# Reading an antibody interface with a DUF2241 domain-containing protein

The starting design is an antibody Fv that sits against a DUF2241 domain-containing protein mainly through its light-chain loops. All structures and outcomes here come from computation, with no affinity measured.

Target sequence: MSGERDLDKLQRHLAPTLHPETFVYCSFPDFRLPPGLEPICTFREAEGLTAIVEQAAADRVEVPHVFKARMITLTVHSSLEAIGLLASVATSLATAGIPCNAVAAYHHDHLFVPNELADQALSVLHGIATDRASMPTAAR

Starting design: VH: QVQLQQPGAELVKPGASVRLSCKASGYTFTDYYMYWVRQRPGQGLQSIGGIDPEDGKTNFNERFKTKATLTVDKSSSIAYLQLNSLTSEDSAVYYCTRGQEGSNNGILEYWGQGTLVTVSA VL: DIQMTQTTSSLSASLGDRVTISCRASQDVYGYLNWYQQKPDGTVKLLIYYAKKLHSGVSSRFSGSGSGTDYSLTIKNLEQEDIATYFCQQGFRHSGTFGGGTKLEIK

Here is the predicted structure of the unmutated complex.
Amino acid sequence: MSGERDLDKLQRHLAPTLHPETFVYCSFPDFRLPPGLEPICTFREAEGLTAIVEQAAADRVEVPHVFKARMITLTVHSSLEAIGLLASVATSLATAGIPCNAVAAYHHDHLFVPNELADQALSVLHGIATDRASMPTAAR
Amino acid sequence: QVQLQQPGAELVKPGASVRLSCKASGYTFTDYYMYWVRQRPGQGLQSIGGIDPEDGKTNFNERFKTKATLTVDKSSSIAYLQLNSLTSEDSAVYYCTRGQEGSNNGILEYWGQGTLVTVSA
Amino acid sequence: DIQMTQTTSSLSASLGDRVTISCRASQDVYGYLNWYQQKPDGTVKLLIYYAKKLHSGVSSRFSGSGSGTDYSLTIKNLEQEDIATYFCQQGFRHSGTFGGGTKLEIK
Repeated sequence: MSGERDLDKLQRHLAPTLHPETFVYCSFPDFRLPPGLEPICTFREAEGLTAIVEQAAADRVEVPHVFKARMITLTVHSSLEAIGLLASVATSLATAGIPCNAVAAYHHDHLFVPNELADQALSVLHGIATDRASMPTAAR
Repeated sequence: QVQLQQPGAELVKPGASVRLSCKASGYTFTDYYMYWVRQRPGQGLQSIGGIDPEDGKTNFNERFKTKATLTVDKSSSIAYLQLNSLTSEDSAVYYCTRGQEGSNNGILEYWGQGTLVTVSA
Repeated sequence: DIQMTQTTSSLSASLGDRVTISCRASQDVYGYLNWYQQKPDGTVKLLIYYAKKLHSGVSSRFSGSGSGTDYSLTIKNLEQEDIATYFCQQGFRHSGTFGGGTKLEIK
């Protein structure tokens, strides 16, 4: 029932999927959402309610937003107790100069990267799986 | 040091057009929305609109949609407000003002000194 | 456009007083409410954003409150340099709209 914990297996089967939508981050200072937004993620902070929404919805409702992003889902089923997966992913993207904001959800990890760097980010993530697959297990 | 430099004054004739400049310095020009605000003599502040210098997209207060045009010159870090078909009602101080980094939230953090436009025959 | 109303156009107070300036929006602005100070020489600066957040470098004598359609700015321990006109502004939609302003005078 729980997801995979083994870092080596997770990296080999990462299976990143780039979503076609563009997403943006909003912060609602009074913790209320206007009608017409369907956030894919919300998070309550001291400063307000963070909401990740499709850019098209934010522009249609005309709410302020930042960070035009694309979402990459790591389709491997990771355990919430897995160690090192997000760290290795974030390190690889950082080495390539790519900002990465992660949501570690119930079934999958989801990455939000700048819209203009999305294809490069996807290539980096595919490289993780390819490099792991060609490495002898004993050498790890 | 953020600076928004505007000419002090412009004298124009009724029916003419004018293009007001706002020279930005001390920050990365394309990372911040630029907004324009009008104040007629003895009156309050009126929002004109804003522009994203990265892609040139604009938003206008409905009163100004046909009166005003916003543009930028990325290479020189200058924002422009063009006002058309001027009448005495357009005599005012025109401010440029800069938003917050990466956001279109309309929070106007830094203000130019304003350009006094006088429309007189 | 969202209409912003400051029903008090001028307000007279004494040094050391506590004053409150009100602002009402014609529709919910979801906490995207900012306050500005305009000095008599025309200089404008941001005081409060997101209804309650003090802008960097602004005296803690200023505070903001409110939600939905009703907002206020409070100035404690009024000082001579607080002589100004105070504007609310919604930052929820379009380039924002301002209230008509409240002129604060020291009697």

Numbering is sequential along each chain. Light-chain Tyr30, Tyr32, Tyr50 and Phe92 cover a largely nonpolar target surface that includes Phe28, Pro29, Pro34, Val63 and Pro64. Light-chain Asp28 forms a salt bridge with target Arg32, while light-chain Arg93 and His94 lie against target Glu62. From the heavy chain, Asn104 hydrogen-bonds to the backbone of target His65, and Asn105 rests on target Pro64.

Each variant is built from the running best and compared with it.

## The light-chain loops and their heavy-chain neighbours

What happens with methionine in place of light-chain Tyr32 and lysine in place of light-chain Arg93?

Predicted binding is improved, and both mutations enter the running best. Methionine gives up tyrosine's hydrogen bond to the target Ser27 backbone but still covers Phe28, Pro29 and Pro64, a greasy patch suited to its flexible side chain. Lysine trades contact with target Glu62 for a hydrogen bond to the Val61 backbone. Either mutation could supply the gain.

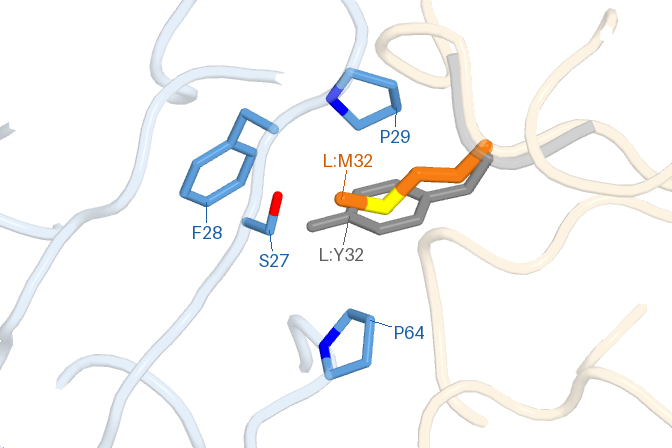
Methionine (orange) in place of light-chain Tyr32 (gray), with target Ser27, Phe28, Pro29 and Pro64 (blue). These views use one predicted model apiece and draw its polar contacts as dashes; the discussion ignores those that don't recur across predictions.

How does the design fare with arginine in place of heavy-chain Ser103 and glutamate in place of light-chain Asp28?

It comes out behind in the prediction. Arginine firms up serine's faint contact with target Val66, and glutamate keeps both the salt bridge to target Arg32 and the unfavorable closeness to Asp30. Heavy-chain Asn104, however, loses its hydrogen bond to the target His65 backbone, a possible source of the cost.

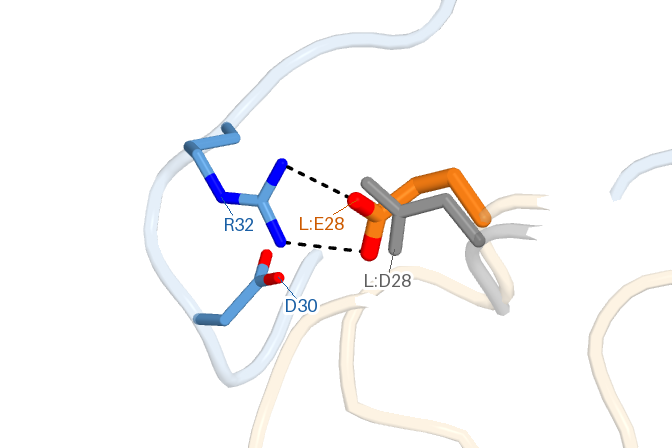
Glutamate in place of light-chain Asp28, with target Asp30 and Arg32.

What about arginine in place of heavy-chain Gly102 and glycine in place of light-chain Tyr30?

This pair is expected to hurt badly, and no reliable bound arrangement emerges. The tyrosine lay across target Arg32, Leu33 and Pro34, which glycine has no side chain to cover. Arginine also adds bulk where the heavy chain only grazed target His65 and Val66. Both are plausible causes.

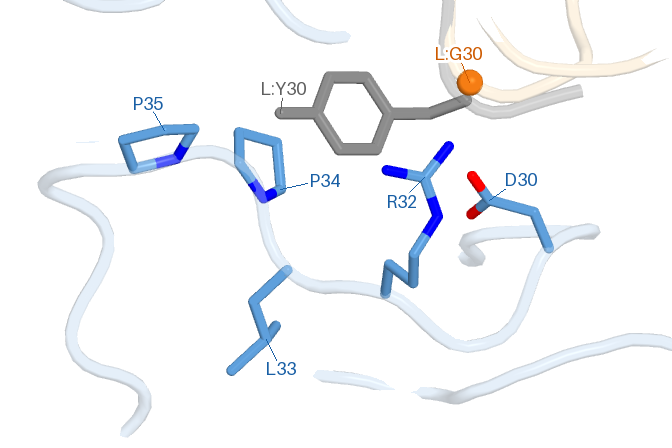
Glycine in place of light-chain Tyr30, with target Asp30, Arg32, Leu33, Pro34 and Pro35.

What follows from isoleucine in place of heavy-chain Asn104 and arginine in place of light-chain Tyr50?

Predicted binding is essentially unchanged, so the running best stays. Isoleucine loses the hydrogen bond to target His65 and most of the contact with Pro64. Arginine keeps tyrosine's contact with target Pro29 and adds hydrogen bonds to Ser27 and the Glu47 backbone. A loss and a gain may be cancelling.

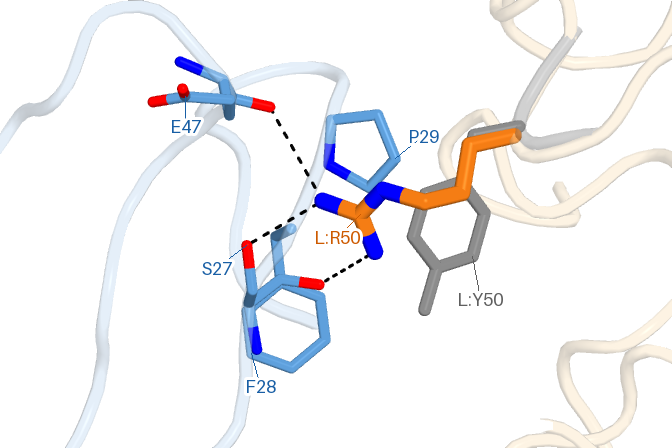
Arginine in place of light-chain Tyr50, with target Ser27, Phe28, Pro29 and Glu47.

Suppose alanine stands in place of heavy-chain Asn104 and glutamate in place of light-chain Asp28: what then?

The variant is predicted to bind much more weakly. Alanine's methyl group cannot reproduce asparagine's hydrogen bond to target His65 and only brushes Pro64. Glutamate again preserves aspartate's charged contacts. The visible loss is at heavy-chain position 104, though glutamate's extra length may also matter.

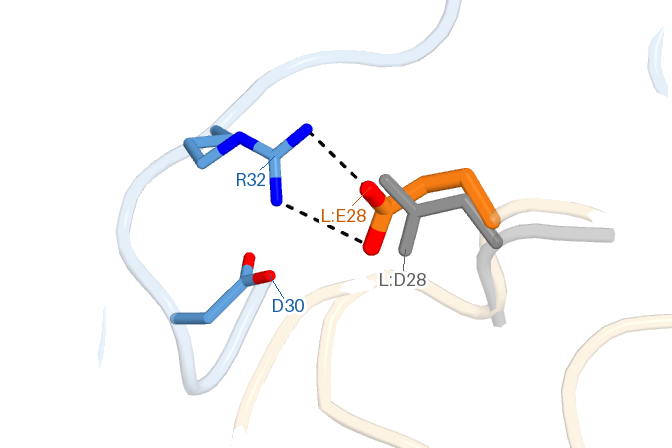
Glutamate in place of light-chain Asp28, beside target Asp30 and Arg32.

What is the effect of leucine in place of heavy-chain Asn104 and tyrosine in place of light-chain Phe92?

Predicted binding is reduced. Tyrosine meets target Pro34 and Val63 as phenylalanine did, with no new hydrogen bond from its hydroxyl. Leucine drops the bond to target His65 and hardly reaches Pro64, suggesting that nonpolar bulk is a poor substitute for asparagine's amide.

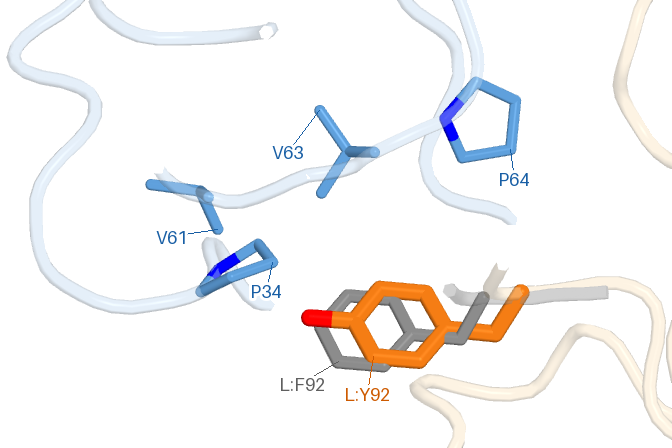
Tyrosine in place of light-chain Phe92, with target Pro34, Val61, Val63 and Pro64.

What comes of arginine in place of heavy-chain Asn104 and aspartate in place of light-chain Tyr30?

The variant falls far behind in the prediction, and its placement on the target is uncertain. It gives up both the amide that bonded to target His65 and the ring covering Arg32 through Pro34. Aspartate also brings negative charge near target Asp30, though any repulsion is conjecture.

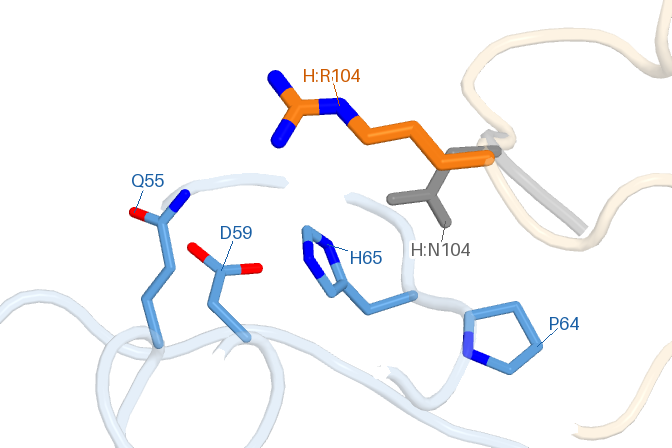
Arginine in place of heavy-chain Asn104, laid onto the earlier design's pose, with target Gln55, Asp59, Pro64 and His65.

How does the design respond to arginine in place of both light-chain Tyr30 and light-chain Gly91?

Predicted binding is sharply reduced, with no dependable model of the complex. One arginine replaces the ring beside target Arg32, where like charges could repel. The other might crowd target Pro64, which glycine only skimmed. Their effects cannot be separated.

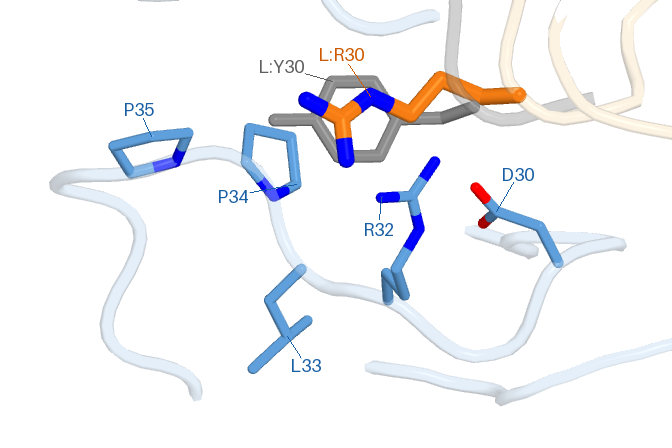
Arginine in place of light-chain Tyr30, with target Asp30, Arg32, Leu33, Pro34 and Pro35.

## Around target Pro64

What happens with leucine in place of light-chain Met32 and arginine in place of light-chain His94?

The prediction comes out about level, and neither mutation is kept. Leucine, similarly nonpolar, covers the same target Phe28, Pro29 and Pro64. Arginine exchanges contact with target Glu62 for a salt bridge to Asp59 and hydrogen bonds to His65 and the Val63 backbone. These bring no net gain, perhaps because charged groups must shed water to form them.

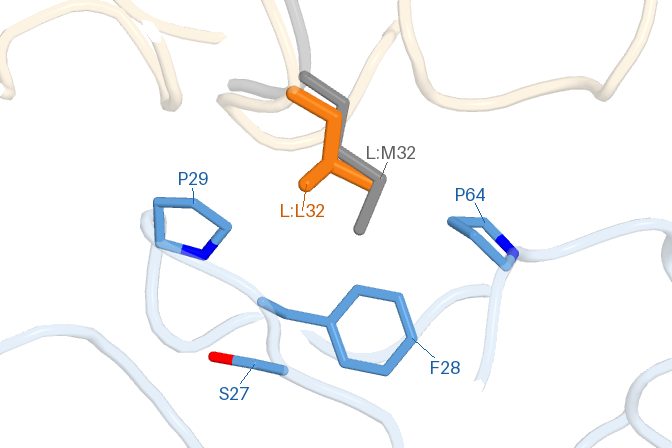
Leucine in place of light-chain Met32, with target Ser27, Phe28, Pro29 and Pro64.

What about tyrosine in place of heavy-chain Asn105, leucine in place of light-chain Tyr50 and threonine in place of light-chain Lys93?

Together they are expected to hurt severely, leaving no trustworthy binding geometry. The original residues met target Pro64, Pro29 and the Val61 backbone, respectively. Tyrosine may be too bulky, or leucine and threonine too short, but no single cause can be assigned.

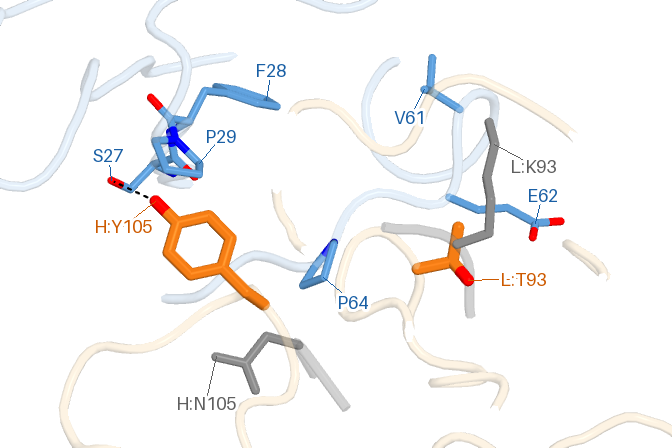
Tyrosine in place of heavy-chain Asn105 and threonine in place of light-chain Lys93, with target Phe28, Pro29, Val61, Glu62 and Pro64.

Where does serine in place of heavy-chain Asn104, with leucine in place of light-chain Gly91, leave the design?

It is predicted to bind more weakly. Serine preserves a hydrogen bond to the target His65 backbone, but both it and heavy-chain Asn105 lose their packing against target Pro64. Leucine makes no more of that proline than glycine did. Keeping the hydrogen bond is apparently not enough.

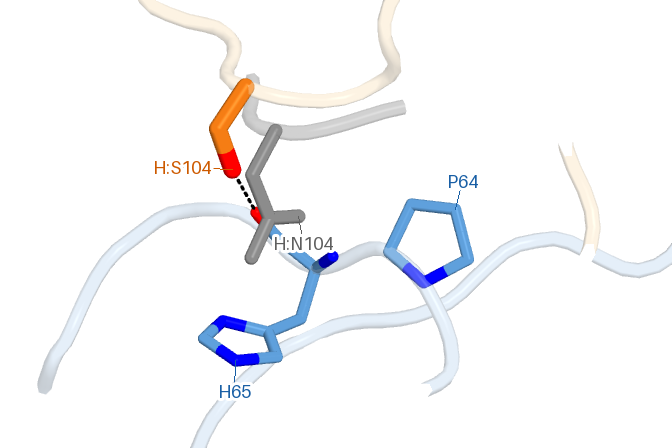
Serine in place of heavy-chain Asn104, with target Pro64 and His65.

What results from proline in place of heavy-chain Gly106 and leucine in place of light-chain His94?

The pair is expected to help, and both join the running best. Proline meets target Pro64, whereas glycine had no lasting contact. Leucine also reaches Pro64, and its backbone hydrogen-bonds to that of target Glu62, which histidine simply lay against.

Nearby, heavy-chain Ser103 now contacts target Val66, and both Ser103 and Asn104 gain hydrogen bonds to the target His65 backbone. Proline may steady the loop in a favorable shape, although neither mutation is tested alone.

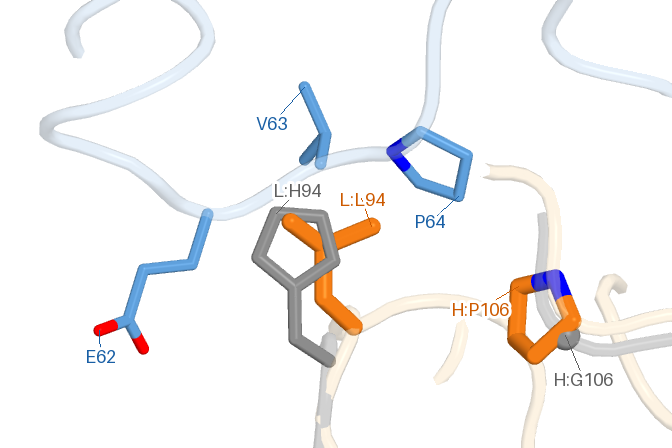
Leucine in place of light-chain His94 and proline in place of heavy-chain Gly106, with target Glu62, Val63 and Pro64.

## The His65 loop and the flanks of the interface

What is the effect of glutamate in place of heavy-chain Asn104 and leucine in place of light-chain Asp28?

Predicted binding is greatly reduced. Glutamate touches target Pro64 and bonds to the His65 side chain, but loses asparagine's bonds to that backbone and approaches the like-charged Asp59. Heavy-chain Ser103 lets go of target His65 and Val66. Leucine forfeits the salt bridge to target Arg32. A new backbone bond between light-chain Tyr30 and target Asp30 apparently cannot compensate.

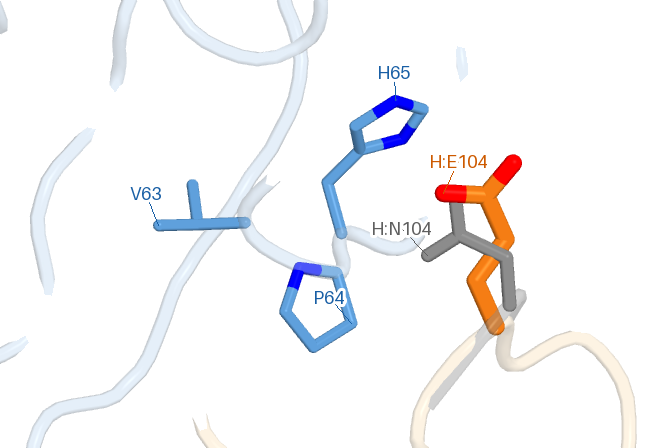
Glutamate in place of heavy-chain Asn104, with target Val63, Pro64 and His65.

How does the design fare with glutamate in place of heavy-chain Tyr33, glycine in place of light-chain Tyr30 and threonine in place of light-chain Lys53?

It comes out far behind in the prediction. Heavy-chain position 33 has no steady contact either way, and threonine loses only a faint one with target Glu47. Glycine abandons target Arg32 and Pro34, while light-chain Met32 and Phe92 slip off target Pro64 and Val63. Heavy-chain Gly102 gains a backbone bond to target Phe67. The spreading losses suggest that Tyr30 helps seat the light chain.

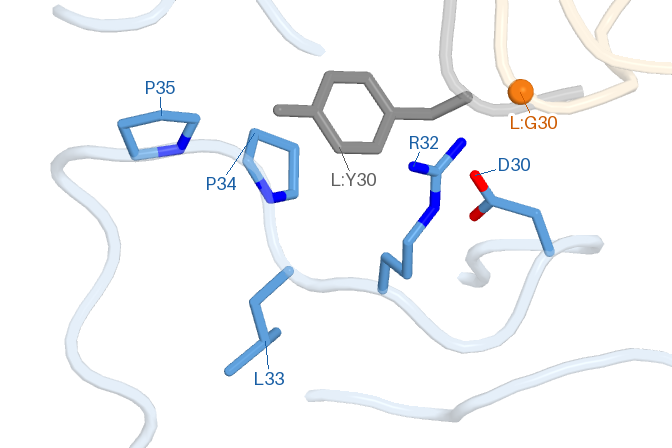
Glycine in place of light-chain Tyr30, beside target Asp30, Arg32, Leu33, Pro34 and Pro35.

What follows from glutamate in place of heavy-chain Asn104 and phenylalanine in place of light-chain Tyr50?

Much weaker binding is predicted. Phenylalanine keeps the contact with target Pro29. Glutamate retains the backbone-to-backbone bond with target His65, touches Pro64 and bonds to the His65 side chain. Yet its carboxylate cannot donate a hydrogen bond as asparagine's amide can, and both that side chain and heavy-chain Ser103 lose their bonds to the His65 backbone. Acid probably suits this position poorly.

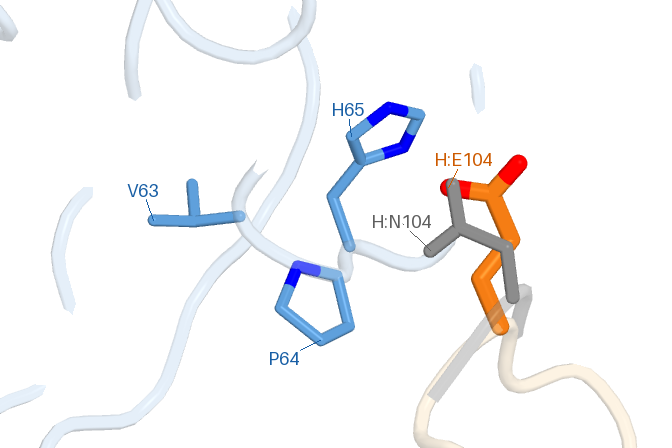
Glutamate in place of heavy-chain Asn104, beside target Val63, Pro64 and His65.

What comes of glutamate in place of heavy-chain Asp55, aspartate in place of heavy-chain Lys57 and valine in place of light-chain Leu94?

The variant is predicted to bind more tightly and becomes the running best. Both heavy-chain positions formerly just grazed target Lys68 and now form salt bridges with it, although Glu55 also nears the like-charged target Glu116. Valine preserves leucine's contacts with target Glu62 and Pro64. Better charge matching is the likeliest explanation.

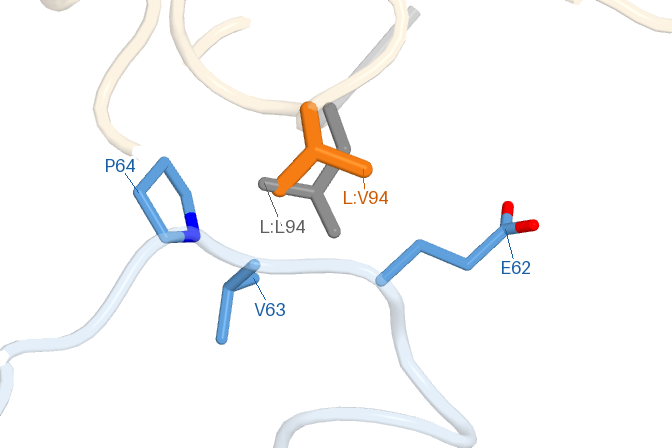
Valine in place of light-chain Leu94, with target Glu62, Val63 and Pro64.

What happens with serine in place of both heavy-chain Glu55 and heavy-chain Gly102?

Predicted binding is about the same, and the running best stands. Ser55 loses the salt bridge to target Lys68 but also escapes Glu116, changes that may offset each other. Ser102, like glycine, only brushes target His65, Val66 and Phe67. This hints that heavy-chain Asp57 is the more useful acid.

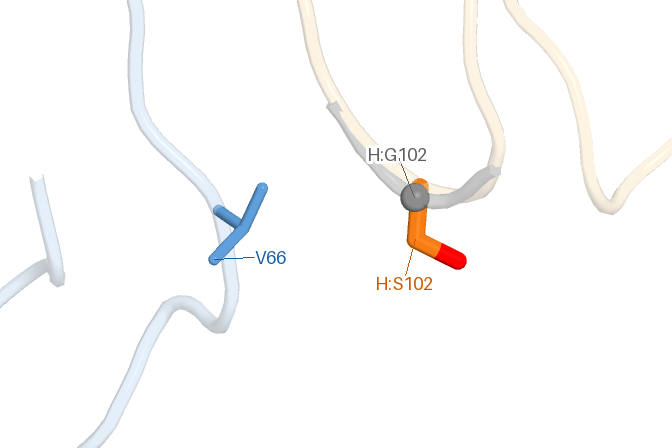
Serine in place of heavy-chain Gly102, with target Val66.

## What the target wants from a binder

The best design overall carries heavy-chain Glu55, Asp57 and Pro106 with light-chain Met32, Lys93 and Val94. It is predicted to bind far more tightly than the start, through a confidently modelled interface.

Final design: VH: QVQLQQPGAELVKPGASVRLSCKASGYTFTDYYMYWVRQRPGQGLQSIGGIDPEEGDTNFNERFKTKATLTVDKSSSIAYLQLNSLTSEDSAVYYCTRGQEGSNNPILEYWGQGTLVTVSA VL: DIQMTQTTSSLSASLGDRVTISCRASQDVYGMLNWYQQKPDGTVKLLIYYAKKLHSGVSSRFSGSGSGTDYSLTIKNLEQEDIATYFCQQGFKVSGTFGGGTKLEIK

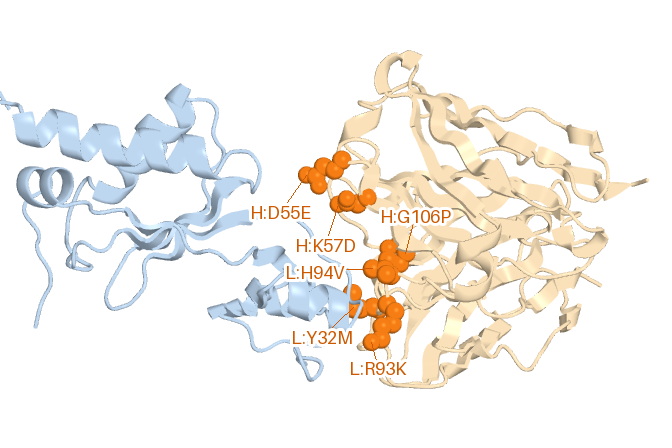
The whole final complex, with the target pale blue, the binder pale orange and side chains that differ from the start as orange spheres.

Because mutations always came in groups, preferences at individual positions are inferences. The predictions favor nonpolar cover for the target's prolines: rings at light-chain positions 30 and 92 over Pro34, methionine or leucine at light-chain 32 over Pro29 and Pro64, and heavy-chain Pro106 with light-chain valine or leucine at 94 around Pro64.

They also favor hydrogen bonds to the target backbone, from heavy-chain Ser103 and Asn104 to His65 and from light-chain Lys93 to Val61. Acids suit the flanks, with light-chain Asp28 facing target Arg32 and heavy-chain Asp57 facing target Lys68. Heavy-chain Glu55 appears dispensable.

The main things to avoid are removing the light-chain Tyr30 ring, adding bulk at light-chain Gly91 and replacing heavy-chain Asn104, especially with glutamate. Every variant that changed one of these came out behind in the prediction, except one that broke even while making new hydrogen bonds elsewhere.